A minibinder against a PsbP C-terminal domain-containing protein

The site posed a problem of mixed chemistry: nonpolar side chains, which favor burial, lay among charged and polar groups, which are costly to strip of water. The target was a PsbP C-terminal domain-containing protein from Candidatus Saccharibacteria, and the binder had 94 residues. All structures and outcomes were model predictions, untested by experiment.

Target sequence: MKTKILKLILALVCFSVSAYTSYDYLLHEVPVYLKSKSLVEARTQKTRFLIPKQWQRIDVKNGKTEGYGDKLGKYNKSISGVGVTQDSERLVLPAAPDEAYELVRKMAYDSKELREDAKRFFTIKGLENCQATVDIKDDTLEQNGLVGIVRITSSCGSRPENTKMVTRLAVGREDGCLRYISVFSYNEYWKQNSKVFEEILNSASYIDTQSA

Starting binder: MSEEERMEELKRELKEGLREFQPILLSRKYYSEEIKKEIREAFKKLMDAVESKDFSEIKFMFLMQDLFAILIRAELQKVYDEYKKKRKSRRRRR

A model of the two together, with the target as the first chain:
């Protein structure tokens, strides 16, 4: 019983930031919906996007994902973050948006491996009681040099403390490179803040390094 | 059970999960050797993070996102290579 509960808690942590305590920070709960309505600009190397004002930059040594997140709360209930990964420099998609869209769409809808891998982000083997689900939708919204291609919604369970993650695959119109923009939070905060989380996902734009 | 014992059990279960996941990925014959190298490196970073004294679940989550990005690229690379092959080789029309 206790081991299964710990595994379930761990599975939620693997895909969303769980509460943690560091020497320099106290656990605290910051209601995202109360403070996150005030959005500010954040940047990675090639992507500009909006974040809730109180989120902090999270640097991972030797990591490629750059992002921001809510620090650990006192009650371990405020787990939210956004990560941007630009990992497609080795694969340049066709510049025409409809061709790029069709390839990414074909990959997303046809790959059993992609669906299973997305589920594994929520269910490390041995945590099968967390019934992970994956939903894939077209995402045709175009923004500032990026083309949204598909959305991958992954969730583990339906209870308020379970976790949801939305990944938007976006293509740089001029360079053809993929960008992975993911927002994660537990279900109750998604329910309360979905407009803000959608605004974060849709705010991404391309930074042209030659014109900076 | 002490909190230290619970944390140790949690870390052990994370490592077990990673050890189960990695072979599944590396068994995929359509992955290039470069992709497999990137996967091995990503798993090394995840294992190092779990074993670190300053283990951070948010940082672990971002390392998992790094891995997921590699897996997406591998799937897309497969589809794109097939697409390029068909475009360059297609002379047959119906």
């Amino acid at each position: 019983m206790k081991t299964k509960i710990l595994k379930l808690i761990l599975a939620l942590v693997c895909f969303s930031v769980s509460a943690y305590t560091s020497y320099d920070y106290l656990l605290h709960e910051v209601p995202v919906y109360l403070k996150s309505k005030s959005l500010v600009e954040a940047r990675t190397q090639k992507t500009r996007f909006l974040i809730p004002k109180q989120w902090q930059r999270i640097d991972v040594k030797n990591g490629k994902t750059e992002g921001y997140g809510d620090k650990l709360g006192k009650y371990n209930k405020s787990i939210s973050g956004v990560g941007v990964t630009q990992d497609s420099e080795r694969l340049v998609l066709p510049a025409a948006p409809d061709e790029a869209y069709e390839l990414v769409r074909k990959m997303a809808y046809d790959s059993k491996e992609l669906r299973e891998d997305a589920k594994r982000f929520f269910t490390i083997k041995g945590l099968e009681n967390c019934q992970a689900t994956v939903d894939i939708k077209d995402d045709t919204l175009e923004q500032n040099g990026l083309v949204g291609i598909v959305r991958i919604t992954s969730s583990c369970g339906s209870r308020p403390e379970n976790t949801k993650m939305v990944t938007r695959l976006a293509v740089g119109r001029e360079d053809g490179c993929l960008r992975y923009i993911s927002v994660f939070s537990y279900n109750e905060y998604w329910k309360q803040n979905s407009k803000v989380f959608e605004e974060i996902l849709n705010s991404a734009s391309y930074i042209d390094t030659q014109s900076a | 059970m002490s909190e230290e014992e619970r944390m140790e059990e949690l870390k052990r279960e994370l490592k077990e999960g990673l050890r189960e996941f990695q072979p599944i990925l590396l068994s995929r014959k359509y992955y290039s050797e470069e992709i497999k190298k990137e996967i091995r490196e990503a798993f090394k970073k995840l294992m190092d993070a779990v074993e670190s004294k300053d283990f951070s679940e948010i940082k672990f989550m971002f390392l998992m996102q790094d891995l997921f990005a590699i897996l997406i690229r591998a799937e897309l690379q497969k589809v794109y290579d097939e697409y390029k092959k068909k475009r360059k080789s297609r002379r047959r029309r119906r």

Below, binder residues are spelled out and target residues take three-letter names. The starting binder was the first lead.

(1) Glutamate 20 was changed to leucine and glutamine 65 to lysine. The glutamate had no steady target contact; the glutamine touched Thr65 and hydrogen-bonded to Thr85 and the Gly83 backbone. Of the two designs, the current lead was by far the better predicted binder. The candidate could not be placed reliably. A long, cationic lysine may have suited this site poorly, although neither swap was isolated.

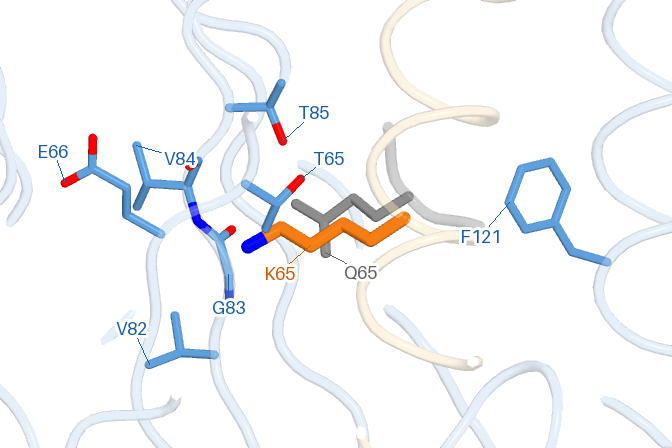
Glutamine 65 to lysine, overlaid on the earlier pose near Thr65, Gly83 and Thr85, with the old side chain gray, the new orange and target residues blue. In every panel, a dashed line is a polar contact in that particular model; some don't hold up in repeat predictions, and the text doesn't count them.

(2) Glutamate 38, salt-bridged to Arg90, became tryptophan, and isoleucine 72, against Leu114, Leu169 and Tyr180, became leucine. The change was neutral for predicted binding and was not kept. The tryptophan found no steady partner, while the leucine met Met107, Leu114 and Tyr180. The salt bridge therefore seemed dispensable.

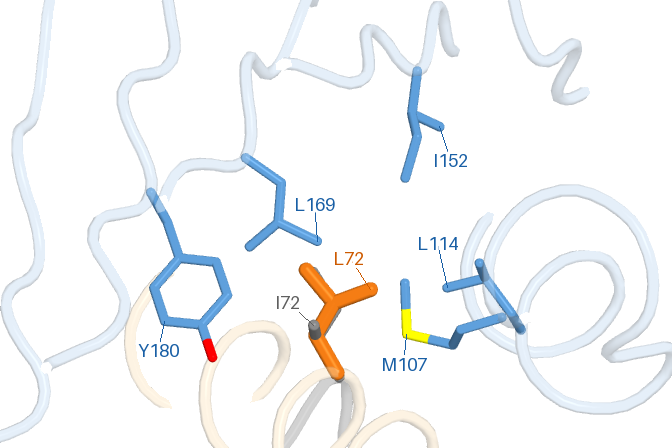
Isoleucine 72 to leucine, with Met107, Leu114, Leu169 and Tyr180.

(3) Leucine 10, without steady contacts, became methionine, and leucine 76, nestled among Leu91, Leu93, Leu103, Val104, Met107 and Leu178, became glutamate. The candidate was predicted to bind far less strongly than the current lead. No dependable binding geometry emerged, probably because this nonpolar pocket could not accommodate a carboxylate.

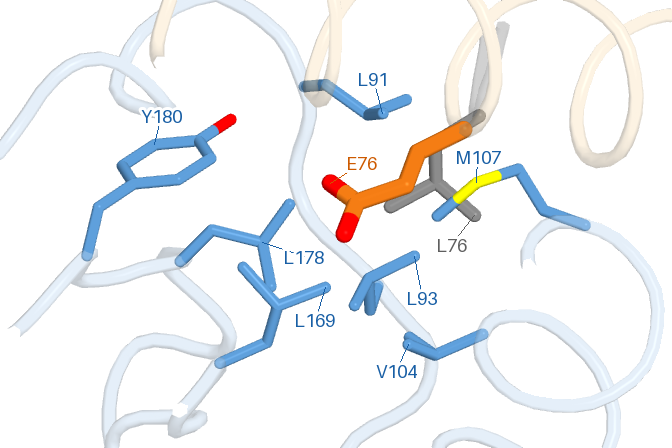
Leucine 76 to glutamate, overlaid on the earlier pose near Leu91, Val104 and Leu178.

(4) Glutamine 65, hydrogen-bonded to Gly83 and Thr85, became aspartate. Glutamate 75, which touched Met107 and hydrogen-bonded to Ser111 near the like-charged Glu113, became methionine. The current lead was the better predicted binder of the two. The aspartate touched only Thr65 and the methionine only Met107. Losing hydrogen bonds without replacement may have been the cost.

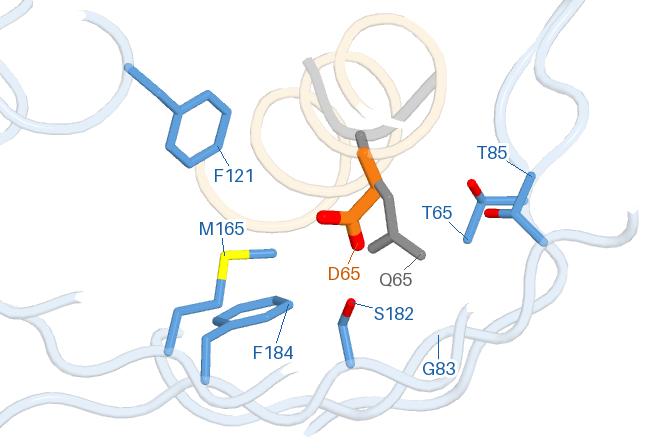
Glutamine 65 to aspartate, with Thr65, Gly83 and Thr85.

(5) Glutamine 65, with the same hydrogen bonds, again became aspartate, and lysine 84, which had no steady contact, became tyrosine. The change helped predicted binding, and this candidate became the current lead. Here the aspartate touched Thr65 and hydrogen-bonded to Ser182, while the tyrosine had no regular partner. Arginine 73 moved its salt bridge from Asp87 to Glu89. The new hydrogen bond may have contributed, but the contacts did not clearly explain the gain.

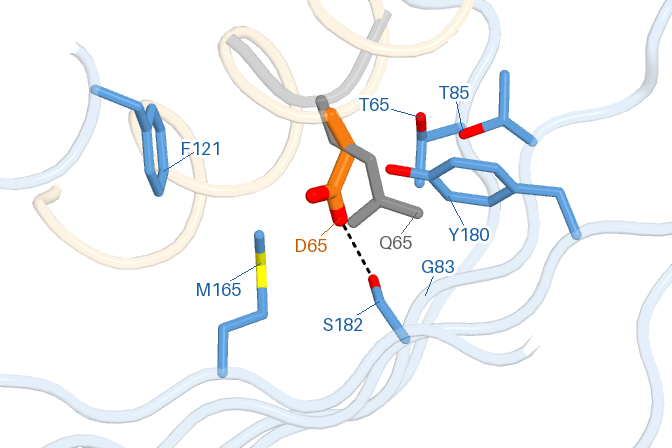
Glutamine 65 to aspartate, with Thr65, Thr85 and Ser182.

(6) Glutamate 13, close to Glu128, became arginine, and glutamate 75, touching Met107 and Ser111 near Glu113, became tyrosine. The candidate was predicted to bind more strongly than the current lead and replaced it. The arginine hydrogen-bonded to the Glu128 backbone and touched Asn129, and the tyrosine lay against Glu113 and Leu114. Arginine 28 gained a salt bridge to Glu113. Relief of charge repulsion and added packing plausibly acted together, since removing the position 75 charge had not sufficed in candidate 4.

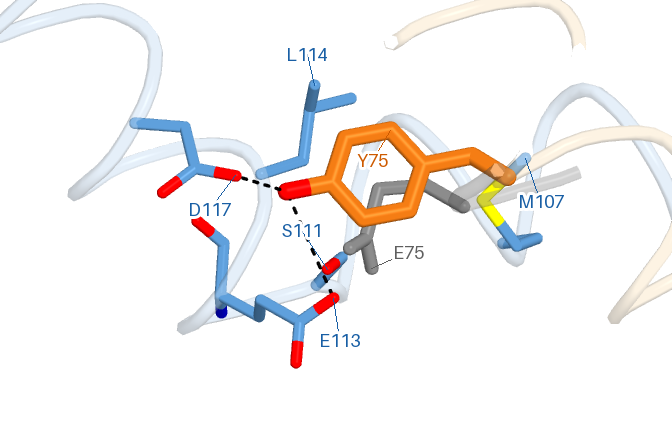
Glutamate 75 to tyrosine, with Met107, Ser111, Glu113 and Leu114.

(7) Phenylalanine 21, against Arg120, Phe121 and Ile124, and isoleucine 72, now touching Leu169, both became leucine. Of the two designs, the current lead had the better predicted binding. Leucine 21 lost Phe121, whereas leucine 72 added Leu114 and Tyr180. Neighboring binder residues lost contact with Phe122 and Leu114, so the pair may have disturbed the surrounding fit.

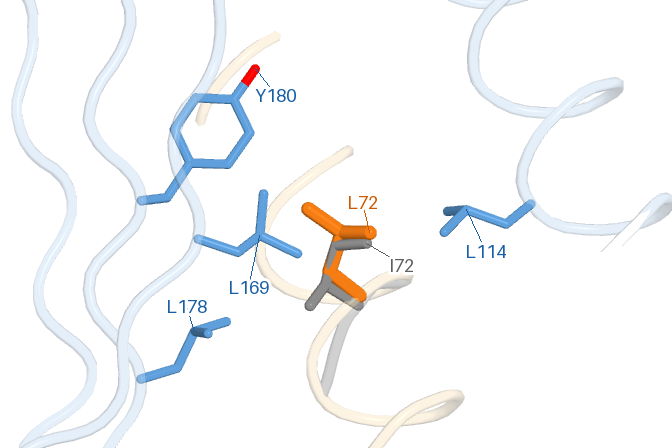
Isoleucine 72 to leucine, with Leu114, Leu169 and Tyr180.

(8) Serine 56, touching Asn76, became leucine, and phenylalanine 62 became asparagine. The ring had contacted Ile58, Val60, Thr65, Gly67, Val82, Gly83 and Phe184, and its backbone had hydrogen-bonded to Thr65. The change greatly hurt predicted binding. The leucine had no steady contact, and the asparagine only grazed Ile58, Asp59 and Val60. A small amide probably could not fill this largely nonpolar pocket, where glycines left room for a ring.

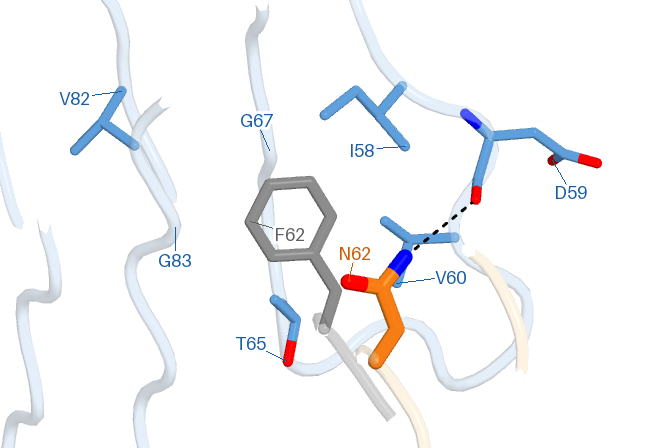
Phenylalanine 62 to asparagine, with Ile58, Val60, Gly67 and Val82.

(9) Glycine 17, just reaching Ile124, became glutamate, and phenylalanine 21, against Arg120, Phe121 and Ile124, became leucine. The candidate was predicted to bind about as strongly as the current lead, which was retained. The leucine kept Arg120 and Phe121, while the glutamate met Ile124. That contact may have offset the smaller side chain at position 21.

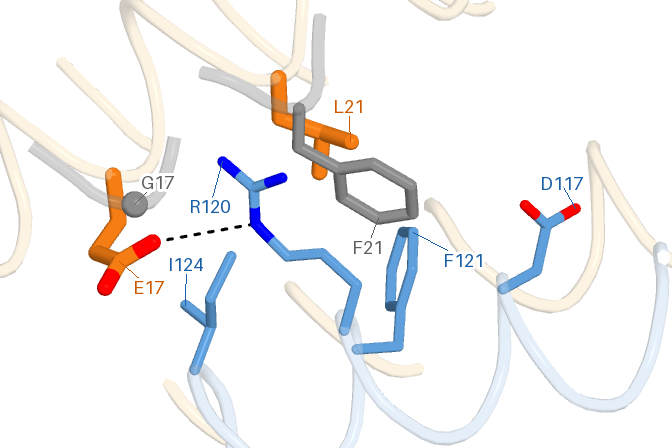
Glycine 17 to glutamate and phenylalanine 21 to leucine, with Arg120, Phe121 and Ile124.

(10) Methionine 61, touching Lys125, Leu127 and Phe184, became threonine. Tyrosine 80, which lay along Val92, Leu93 and Pro94 and hydrogen-bonded to the Val92 backbone, became leucine. Neither design was clearly the better predicted binder, so the current lead stayed. The threonine kept Lys125 and Phe184, and the leucine met Leu91 and Leu93. Tyrosine 84 took over the Val92 hydrogen bond, perhaps compensating.

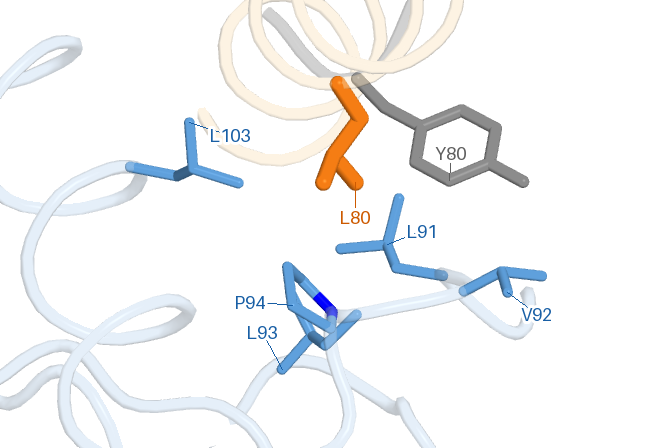
Tyrosine 80 to leucine, with Leu91, Val92, Leu93 and Pro94.

(11) Methionine 61, against Lys125, Leu127 and Phe184, became glutamate, and methionine 64, against Phe121, Ile124 and Lys125, became histidine. The change severely hurt predicted binding. The model found no trustworthy arrangement for the complex. Because threonine had been tolerated at position 61, burial of a charge there, a rigid polar ring at 64, or both seemed likelier causes than lost bulk.

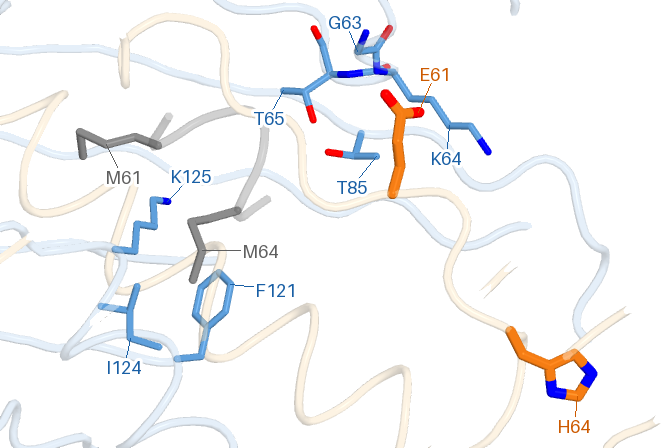
Methionine 61 to glutamate and methionine 64 to histidine, overlaid on the earlier pose near Phe121, Ile124 and Lys125.

(12) Arginine 13, which contacted Asn129 and the Glu128 backbone, became glutamine, and arginine 87, brushing Pro94, became lysine. Predicted binding was about as strong as for the current lead, and neither swap was kept. The glutamine retained only Asn129, while the lysine formed a salt bridge with Glu99. A positive charge at position 13 thus appeared unnecessary, unless the new bridge masked its loss.

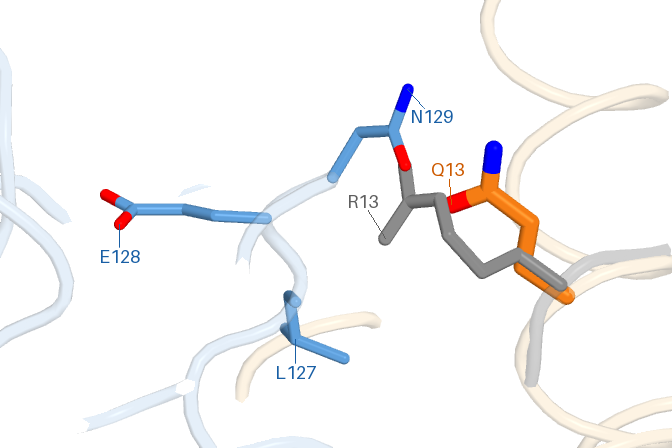
Arginine 13 to glutamine, with Leu127, Glu128 and Asn129.

(13) Phenylalanine 55, in marginal contact with Tyr75, became methionine, and phenylalanine 68, against Phe121, Phe122 and Ile152, became aspartate. Of the two designs, the current lead was the better predicted binder. The methionine had no steady contact. The aspartate kept Phe121 and hydrogen-bonded to Tyr180, which probably did not repay the lost nonpolar packing and the cost of burying a charge.

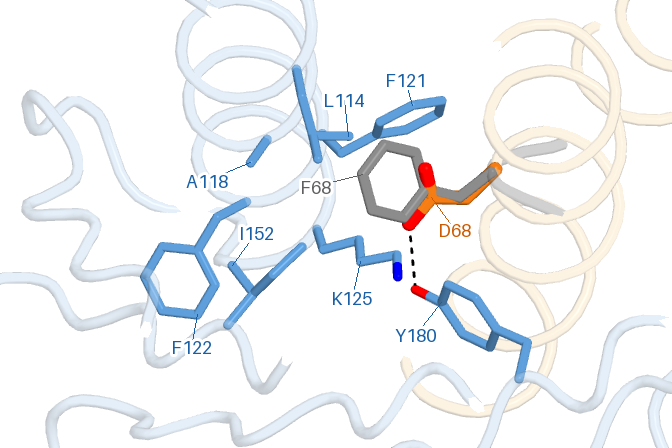
Phenylalanine 68 to aspartate, with Phe121, Phe122, Ile152 and Tyr180.

(14) Leucine 14, touching Ile124 and Leu127, became valine, and phenylalanine 21, against Arg120, Phe121 and Ile124, became tyrosine. The change hurt predicted binding. The tyrosine hydrogen-bonded to Asp117 but lost Phe121. The shorter valine lost Leu127, as did leucine 10 and glutamate 57, suggesting a looser fit along this nonpolar patch.

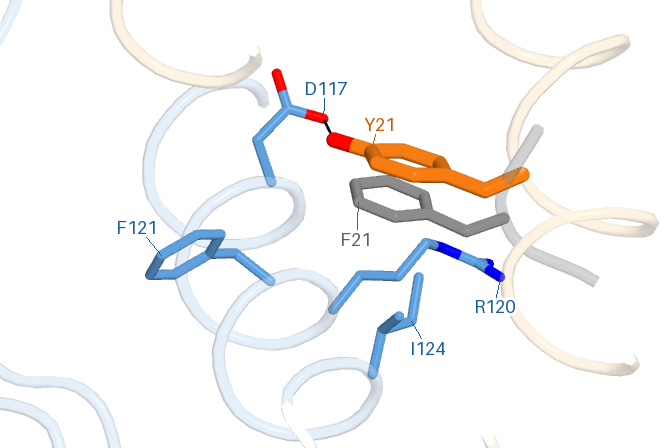
Phenylalanine 21 to tyrosine, with Asp117, Arg120, Phe121 and Ile124.

(15) Methionine 64, against Phe121, Ile124 and Lys125, became leucine, and tyrosine 83, against Leu103, became glutamate. The candidate was predicted to bind less strongly than the current lead. Both new residues kept the same partners, so their contacts did not explain the result. The branched leucine may have nudged the first helix, where phenylalanine 21 lost Phe121, or the carboxylate may have suited Leu103 poorly.

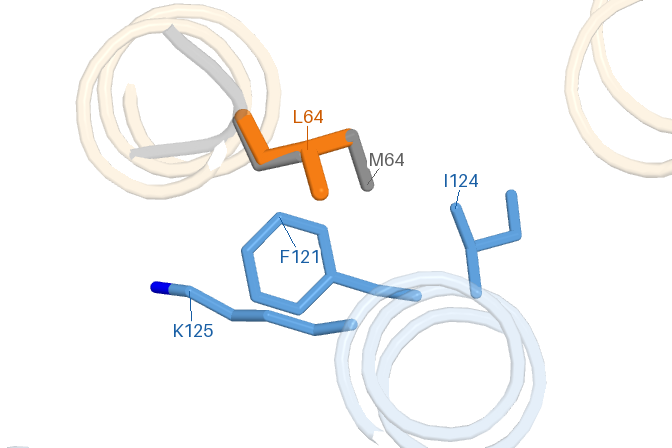
Methionine 64 to leucine, with Phe121, Ile124 and Lys125.

Candidate 6 was the best design overall, with a confidently modelled interface and better predicted binding than the start. It carried arginine 13, aspartate 65, tyrosine 75 and tyrosine 84. In its final model, aspartate 65 formed a salt bridge with Lys125 and tyrosine 84 touched Pro94.

Final binder: MSEEERMEELKRRLKEGLREFQPILLSRKYYSEEIKKEIREAFKKLMDAVESKDFSEIKFMFLMDDLFAILIRAYLQKVYDEYYKKRKSRRRRR

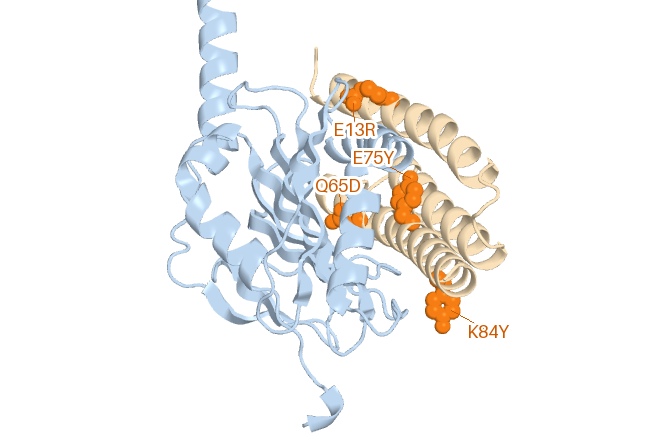
The final complex, with the target pale blue, the binder pale orange and side chains that differ from the start as orange spheres.

Although all swaps came in pairs, the predictions favored a nonpolar core on the binder's third helix: an aromatic ring at 62 beside Val60 and Val82, another at 68 beside Phe121 and Phe122, leucine at 76 near Val104 and Leu178, and methionine at 64. On the first helix, they favored leucine at 14 and a nonpolar residue at 21 that reached Phe121. Around this core, they favored a non-acidic residue at 13, tyrosine at 75, and aspartate at 65 when accompanied by tyrosine at 84. Positions 38, 80 and 87 appeared more forgiving. Designs with carboxylates at 61, 68, 76 or 83, asparagine at 62, histidine at 64 or lysine at 65 were all disfavored.